The starting design is a 64-residue minibinder modelled against an FBD domain-containing protein from Pentapetalae. Every structure and binding effect described here is a computational prediction, as none of these binders has been made or tested.

Target sequence: MIPLFSISYLLQYLAIGFVPGKLPNPCFNLNYLSIRINFNDVDEVLTALCLLRSSPNLQELEVLGRPEEQTAEETVINFREDDQWSCHQLRLVKILGISGIKPELNFINLLLSTSPVLEKMTVKPASNNGGWELLKELLRFRRASVQAEIIYLDP

Starting binder sequence: MMKLFIDLNGNLNPEVKEYYDKQKKKAEAEMEKLGFSELYKEKPRTVELMILIVIIADWLQKNQ

Modelled complex:
Amino acid sequence: MIPLFSISYLLQYLAIGFVPGKLPNPCFNLNYLSIRINFNDVDEVLTALCLLRSSPNLQELEVLGRPEEQTAEETVINFREDDQWSCHQLRLVKILGISGIKPELNFINLLLSTSPVLEKMTVKPASNNGGWELLKELLRFRRASVQAEIIYLDP
Amino acid sequence: MMKLFIDLNGNLNPEVKEYYDKQKKKAEAEMEKLGFSELYKEKPRTVELMILIVIIADWLQKNQ
């Protein structure tokens, strides 16, 4: 049985032009999520963020890009973020199959800046193309977790 | 403890797919009753993604 309140809540946000930042009822029992995202589709990115913000007990996250979709959309609606969100439980992140496009980098930057107990982030790109530039961007990002280790793996 | 795999481009774990297909039909009927049919026509991708995560969240609650 689907919750009518959750549907009405989300649709009211969409009617005024916003993707909601969270679901009205959190997914407390979600501890591990593997999610494939087309980072050239702003709606998929915002939906993934909505699910992440709605999963307060998430400890491990795997994100898989779609290598054949490497052309970024020119939309400016990539991240409509509340700066009050934090992934308080997130300890391990794997980012696989990416090419280093701007929406992917912004997503990684957001995870690093909002995950205060992060222990490790592993990044494995889809190919060697642009790997040096991806690595340079990873080095520039600030981290909420002082103990976080970023590991860059060959494709 | 729940482990979940989601492909936002429309593919789902087999274990949730049947539930999703049934609940999506109900959600579409409720949207028409609530007067959101035009929103669905204007933003079909966004609406479908939101319905997907609502149904996944509901499935998670029922399977714990």

The binder's N-terminal segment runs alongside a target strand, with M2, L4, I6 and L8 forming backbone hydrogen bonds to the target's N31, Y32, S34 and R36. The binder's third helix lays L49, M50, I53 and V54 on a largely nonpolar target surface that includes L10, L14, L23 and T47. Nearby, binder M31, F36 and L39 cover target L11. Salt bridges join binder D7 to target R66, and binder R45 to target D41 and E44.

Each mutant is built from, and compared with, the template, meaning the best design so far. Replacements always refer to binder positions.

## Mutant 1: V47I

V47I is expected to leave the strength of the complex about unchanged. In the third helix, valine rests against target L11, and the longer isoleucine also reaches target L14. Elsewhere, binder L4 loses contact with target L33. The site appears to accommodate an extra methyl group without profiting from it, and the starting design remains the template.

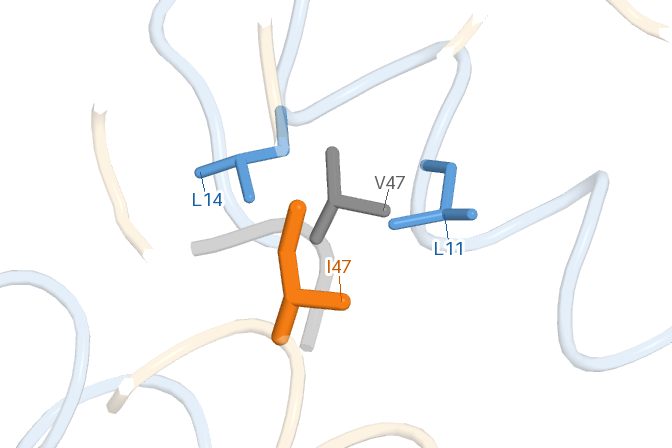
V47I beside target L11 and L14, with the old side chain in gray, the new one in orange and target residues in blue. Each close-up shows one of several predicted models, with close polar atoms joined by dashes; the text follows the consensus of the predictions, so the two can differ.

## Mutant 2: M1Q/Y19M/D58I

The predicted binding outcome for M1Q/Y19M/D58I is a loss. Position 1 only grazes the target in either form, and position 19 makes no steady contact. Aspartate 58, in the third helix, lies against target P3, whereas isoleucine finds no stable partner. Binder V54 also trades target L10 for F5. Lost packing here may contribute, although the replacements cannot be judged separately.

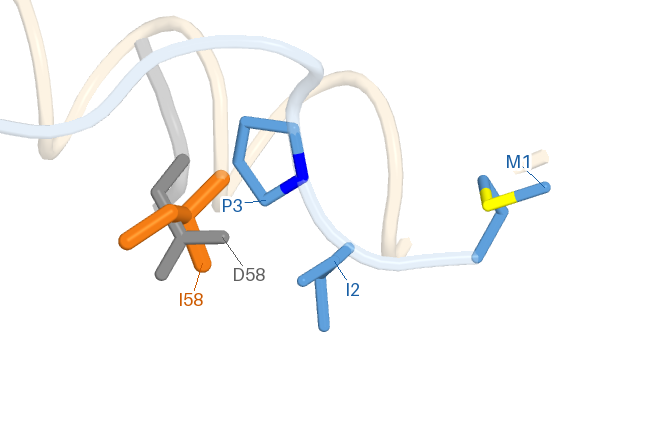
D58I with target M1, I2 and P3.

## Mutant 3: K43L

K43L is predicted to be unfavorable for binding. The loop lysine donates a hydrogen bond to the backbone of target L14. Leucine packs against target L10 and L14 but cannot make that bond. Binder M31 and F36 also leave target L11, and binder L8 loses its backbone bond to target R36. The new nonpolar contact seemingly fails to repay these losses.

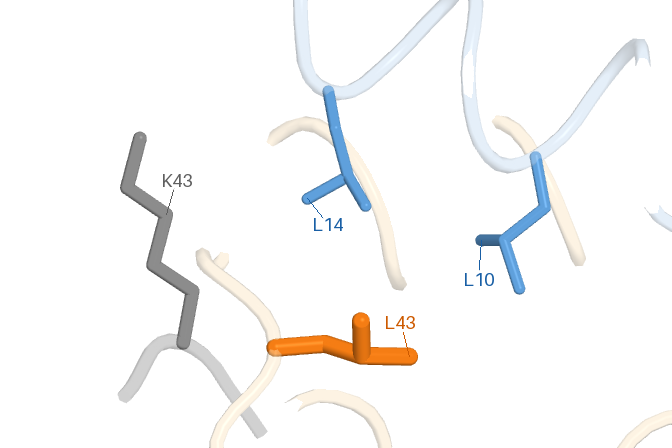
K43L with target L10 and L14, the old binder superimposed on the new pose.

## Mutant 4: N9E/M50A/L60M

Introduced into this binder, N9E/M50A/L60M is a predicted setback. Methionine 50 spreads from the third helix across target L10, L14, V19, P20 and T47, while alanine reaches only L10. Glutamate at loop position 9 forms a salt bridge with target R66 but approaches the like charge of target E44. Methionine 60 preserves the leucine's contacts. The vacated hydrophobic patch is a plausible cause, though it is not isolated.

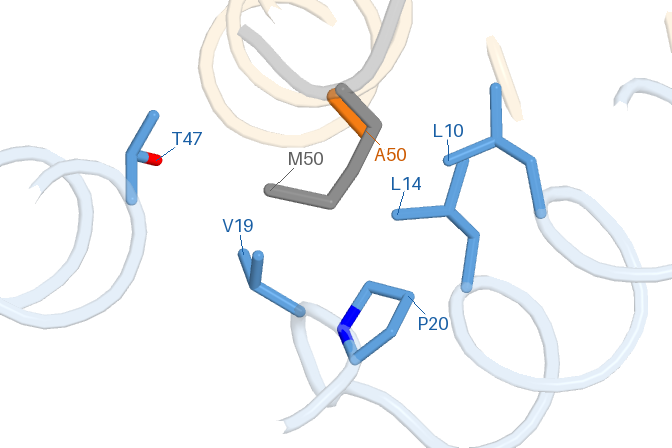
M50A with target L10, L14, V19, P20 and T47.

## Mutant 5: L8K

L8K is expected to weaken the complex severely. Just past the binder strand, leucine nestles among target I35, E44, T47 and A48 while its backbone bonds to target R36. The lysine mutant cannot be placed reliably on the target. Burying a charge in this mostly nonpolar recess is probably too costly, even with target E44 nearby.

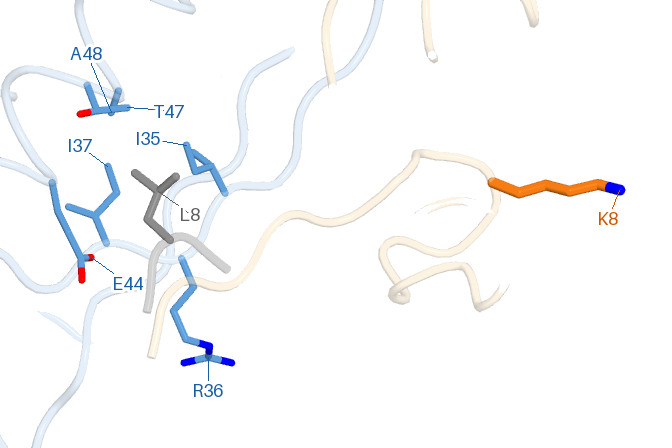
L8K laid onto the earlier pose, with target I35, R36, I37, E44, T47 and A48.

## Mutant 6: M2H

For M2H, the computed binding outcome is essentially a draw. Histidine gives up the methionine's contact with target L30 but keeps the one with N29, along with the backbone bonds to target N31 and Y32. The main chain seems to matter more here than the side chain, and the template stands.

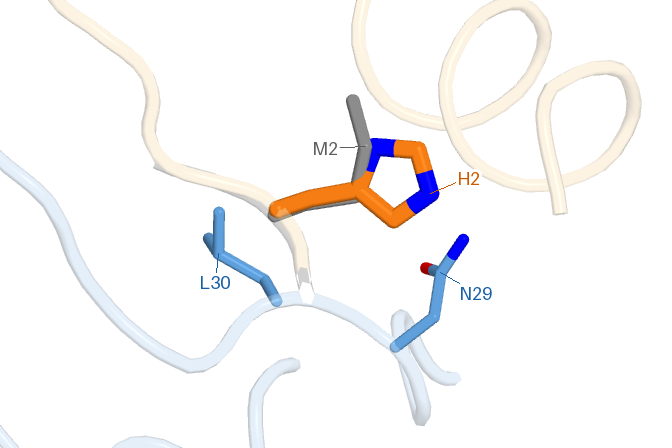
M2H with target N29 and L30.

## Mutant 7: F5I/K43P/D58R/L60R

F5I/K43P/D58R/L60R ranks as highly unfavorable for predicted binding, and yields no dependable pose. In the template, F5 lies on target S34, K43 bonds to the backbone of target L14, D58 meets target P3, and L60 covers target C27 and L30. Proline cannot donate the lysine's hydrogen bond, and arginine 60 would bring charge to a nonpolar patch. Either could be damaging, as could the other replacements.

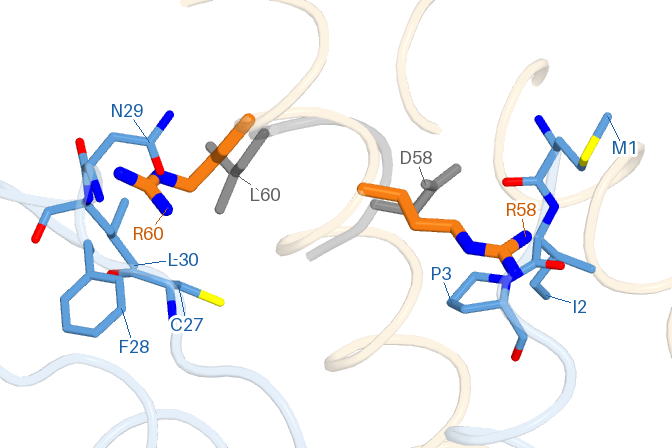
L60R and D58R laid onto the earlier pose, with target M1, I2, P3, C27, F28, N29 and L30.

## Mutant 8: N9R/Q23D/L34H/V54L

In this binder, N9R/Q23D/L34H/V54L is a roughly neutral change for modelled binding. Where asparagine 9 hardly meets the target, arginine pairs with target E44 and E69, although it also sits near the positive target R66. In the first helix, histidine 34 gains target L11 and aspartate 23 has no steady partner. Leucine 54 keeps target L10 but exchanges P3, S6 and I7 for Y9 and Y13. Gains and losses may cancel, and none of these replacements is kept.

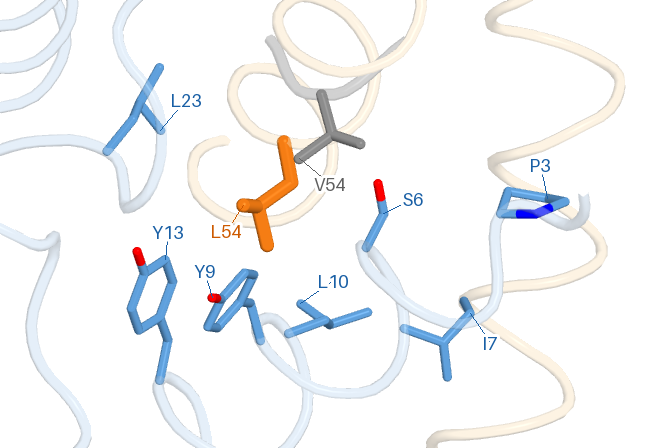
V54L with target P3, S6, I7, Y9, L10, Y13 and L23.

## Mutant 9: I51M

I51M is expected to make little difference to the complex. This isoleucine in the third helix has no steady target contact, and methionine merely brushes target I7. Exchanging nonpolar side chains at the margin of the interface appears to matter little, so the template is unchanged.

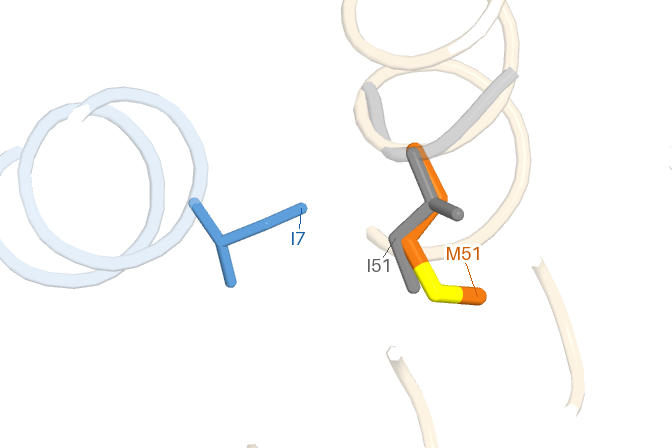
I51M with target I7.

## Mutant 10: D7G/N9K/Y19F/L49A

The predicted result of D7G/N9K/Y19F/L49A is a large loss of binding, with no reliable pose. Glycine removes the side chain through which D7 touches target R36 and pairs with R66, and it may loosen the binder strand. Alanine shortens L49, which lies against target D43, E44 and T47. Positions 9 and 19 have little or no contact in the template, so the two truncations are the likelier causes.

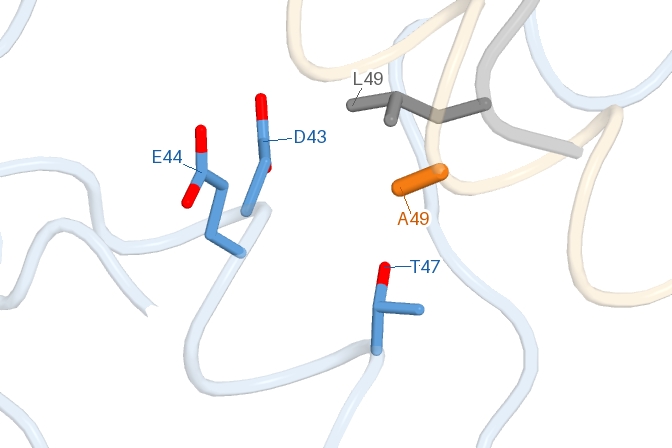
L49A with target D43, E44 and T47.

## Mutant 11: L4V/A27G/L49F/Q64M

L4V/A27G/L49F/Q64M proves strongly unfavorable for computed binding. Leucine 4 packs against target L30 and L33, whereas valine moves to N29 and retains a backbone bond to Y32 but not S34. Binder I6 also loses its bond to target R36. Phenylalanine 49 reaches target I35 and A48, which binder L8 contacts in the template, so crowding is possible. Glycine 27 may destabilize the first helix, while position 64 stays on target N29. No single cause can be assigned.

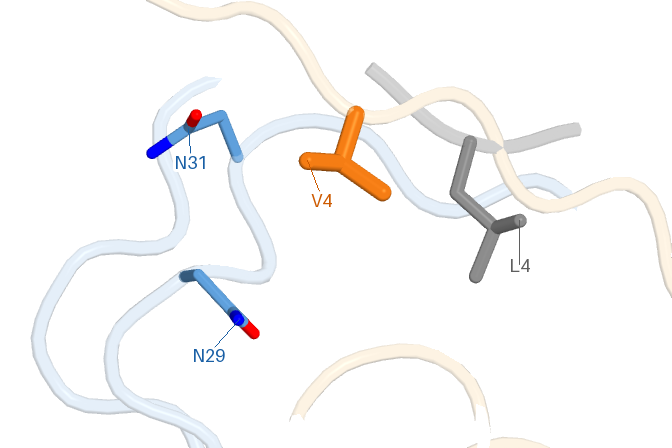
L4V with target N29 and N31, the old binder superimposed on the new pose.

## Mutant 12: L4T

Introduced alone, L4T improves predicted binding. Threonine gives up the leucine's packing on target L30 and L33, and the strand pairing slides by two residues. Position 4 now bonds to the backbone of target N31 and Y32, while binder I6 bonds to Y32 and S34 and covers L30 and L33. Threonine suits strands and tolerates solvent exposure, which may help, but the contacts do not clearly explain the gain. This mutant becomes the template.

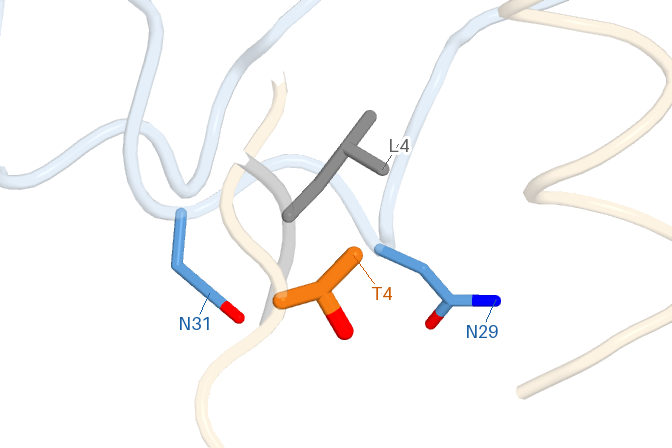
L4T with target N29 and N31, the old binder superimposed on the new pose.

## Mutant 13: D7S

D7S is expected to weaken the complex. In the shifted strand, aspartate 7 rests on target S34, which the smaller serine scarcely reaches. Binder I6 also loses target L33, and binder N9 loses its packing on target R36. The aspartate has no salt bridge to the target in this template, so looser seating of the strand may be responsible.

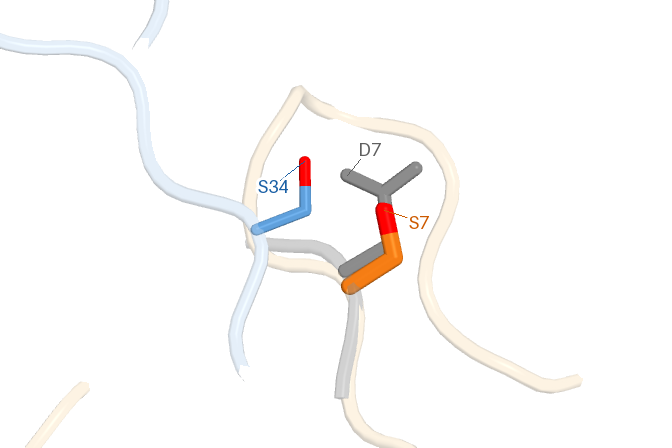
D7S with target S34.

## Mutant 14: R45M/V47A/L49I

Relative to the template, R45M/V47A/L49I brings a large predicted loss, and its position on the target is uncertain. All three replacements fall in the third helix. Methionine cannot maintain the salt bridge from R45 to target E69, alanine shortens the side chain facing target L11, and isoleucine reshapes the one against target E44 and T47. Their combined effect may unseat the helix.

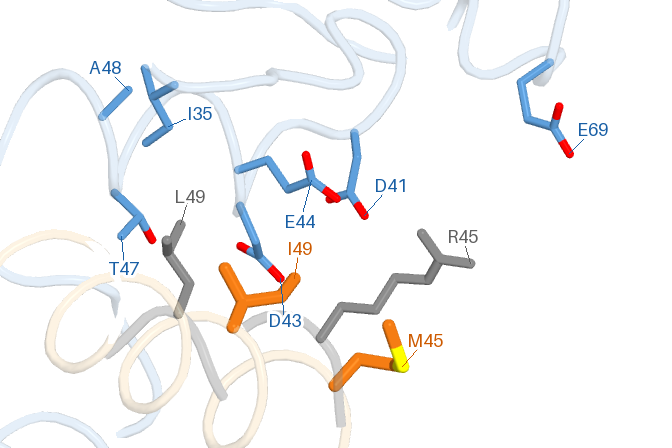
L49I and R45M with target I35, D41, D43, E44, T47, A48 and E69.

## Mutant 15: F5L/I6Y/F36H/R45F

F5L/I6Y/F36H/R45F is judged very unfavorable for binding by the prediction, which finds no trustworthy pose. In the template strand, F5 lies on target Y32 and I6 fits against target L30 and L33, where tyrosine may be too bulky. Histidine makes loop position 36 more polar beside target L11 and Q12, and phenylalanine 45 cannot pair with target E69. The individual effects remain unresolved.

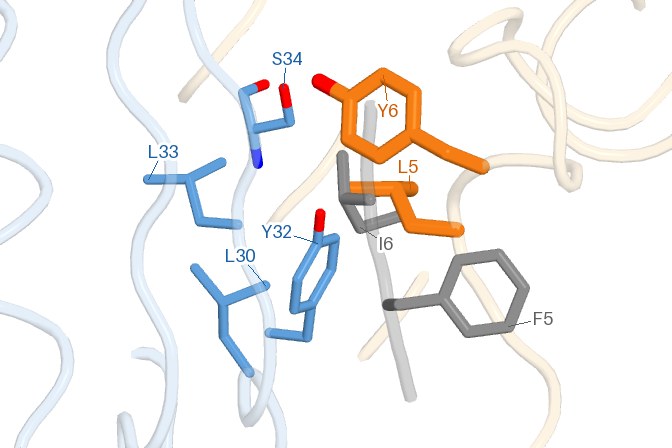
I6Y and F5L laid onto the earlier pose, with target L30, Y32, L33 and S34.

## Mutant 16: M1S/M2K/N9R/T46R

Introduced into the template, M1S/M2K/N9R/T46R is a predicted improvement. Neither methionine has a steady contact, whereas serine 1 hydrogen-bonds to target Y32 and lysine 2 grazes it. Arginine 9 exchanges the asparagine's contacts with target I35 and R36 for packing on R66 and a salt bridge to E69. Arginine 46 drops the threonine's hydrogen bond to target D41, but keeps L14, adds V19 and pairs with D43.

The pose also shifts, returning binder T4 to target L30 and S34, as in the original strand pairing. Better charge matching may contribute, although N9R also appears in the neutral mutant 8 and no replacement is isolated. All four are carried forward.

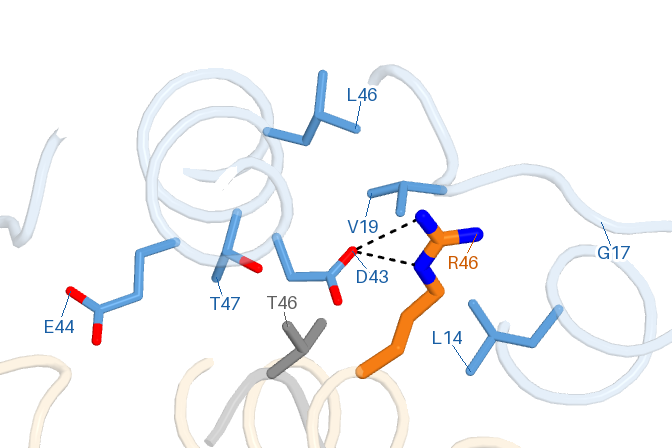
T46R with target L14, G17, V19, D43, E44, L46 and T47.

## Mutant 17: N13D/V47I/V54A

N13D/V47I/V54A is expected to strengthen the complex. Loop position 13 has no steady contact in either form. Isoleucine 47 settles against target L14, which valine only skims. Alanine 54 retains target I7 but releases I2, S6 and L10, while binder E30 and L34 gain target L11. A smaller residue at 54 may let the helices reseat. V47I alone is neutral in the starting design, so its role here is uncertain. All three replacements are kept.

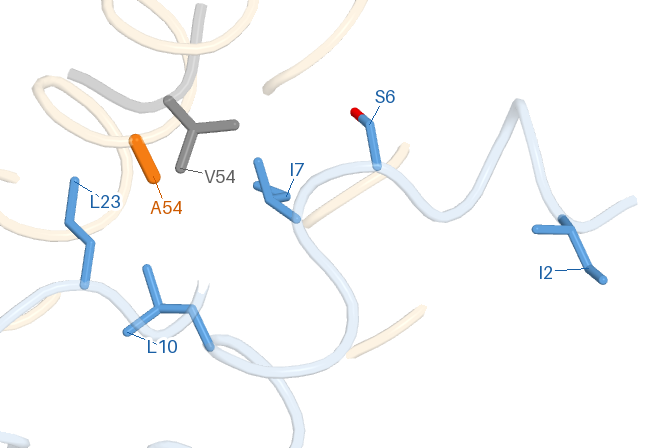
V54A with target I2, S6, I7, L10 and L23.

## The final design and the target's preferences

Mutant 17 is the best design overall. It carries M1S/M2K/L4T/N9R/N13D/T46R/V47I/V54A, has a confidently modelled interface, and is predicted to bind far better than the starting design.

Final binder sequence: SKKTFIDLRGNLDPEVKEYYDKQKKKAEAEMEKLGFSELYKEKPRRIELMILIAIIADWLQKNQ

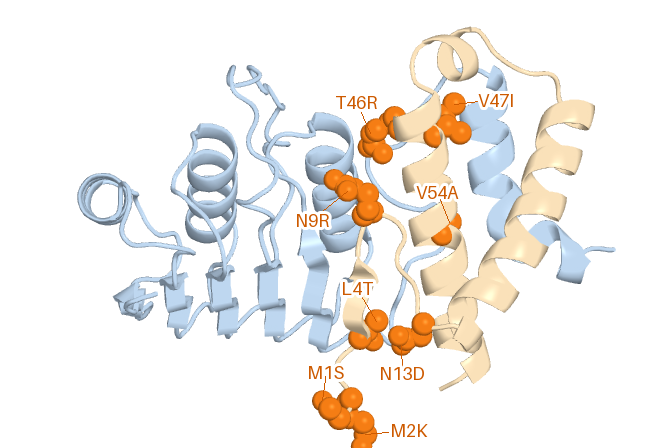
The final complex, with the target in pale blue, the binder in pale orange and side chains that differ from the start as orange spheres.

The predictions favor a binder strand paired with target Y32, S34 and R36, with threonine at position 4, isoleucine at 6 and aspartate at 7. Leucine 8 fills the recess beside target I35 and A48. In the third helix, nonpolar L49, M50 and I53 cover the surface around target P20, L23 and T47, while I47 meets target L14 and position 54 can be as small as alanine. Binder M31, L34 and I51 cover target L11. Arginines at 9, 45 and 46 complement the acidic region formed by target D41, D43, E44 and E69, although their support comes from combined replacements.

The clearest changes to avoid are lysine at 8, leucine in place of K43 and serine in place of D7, each unfavorable alone in the template where it is tried. Replacing R45 or L49, or shortening M50, also accompanies weaker predicted binding, but only alongside other replacements. Binder positions 2 and 51 appear more tolerant.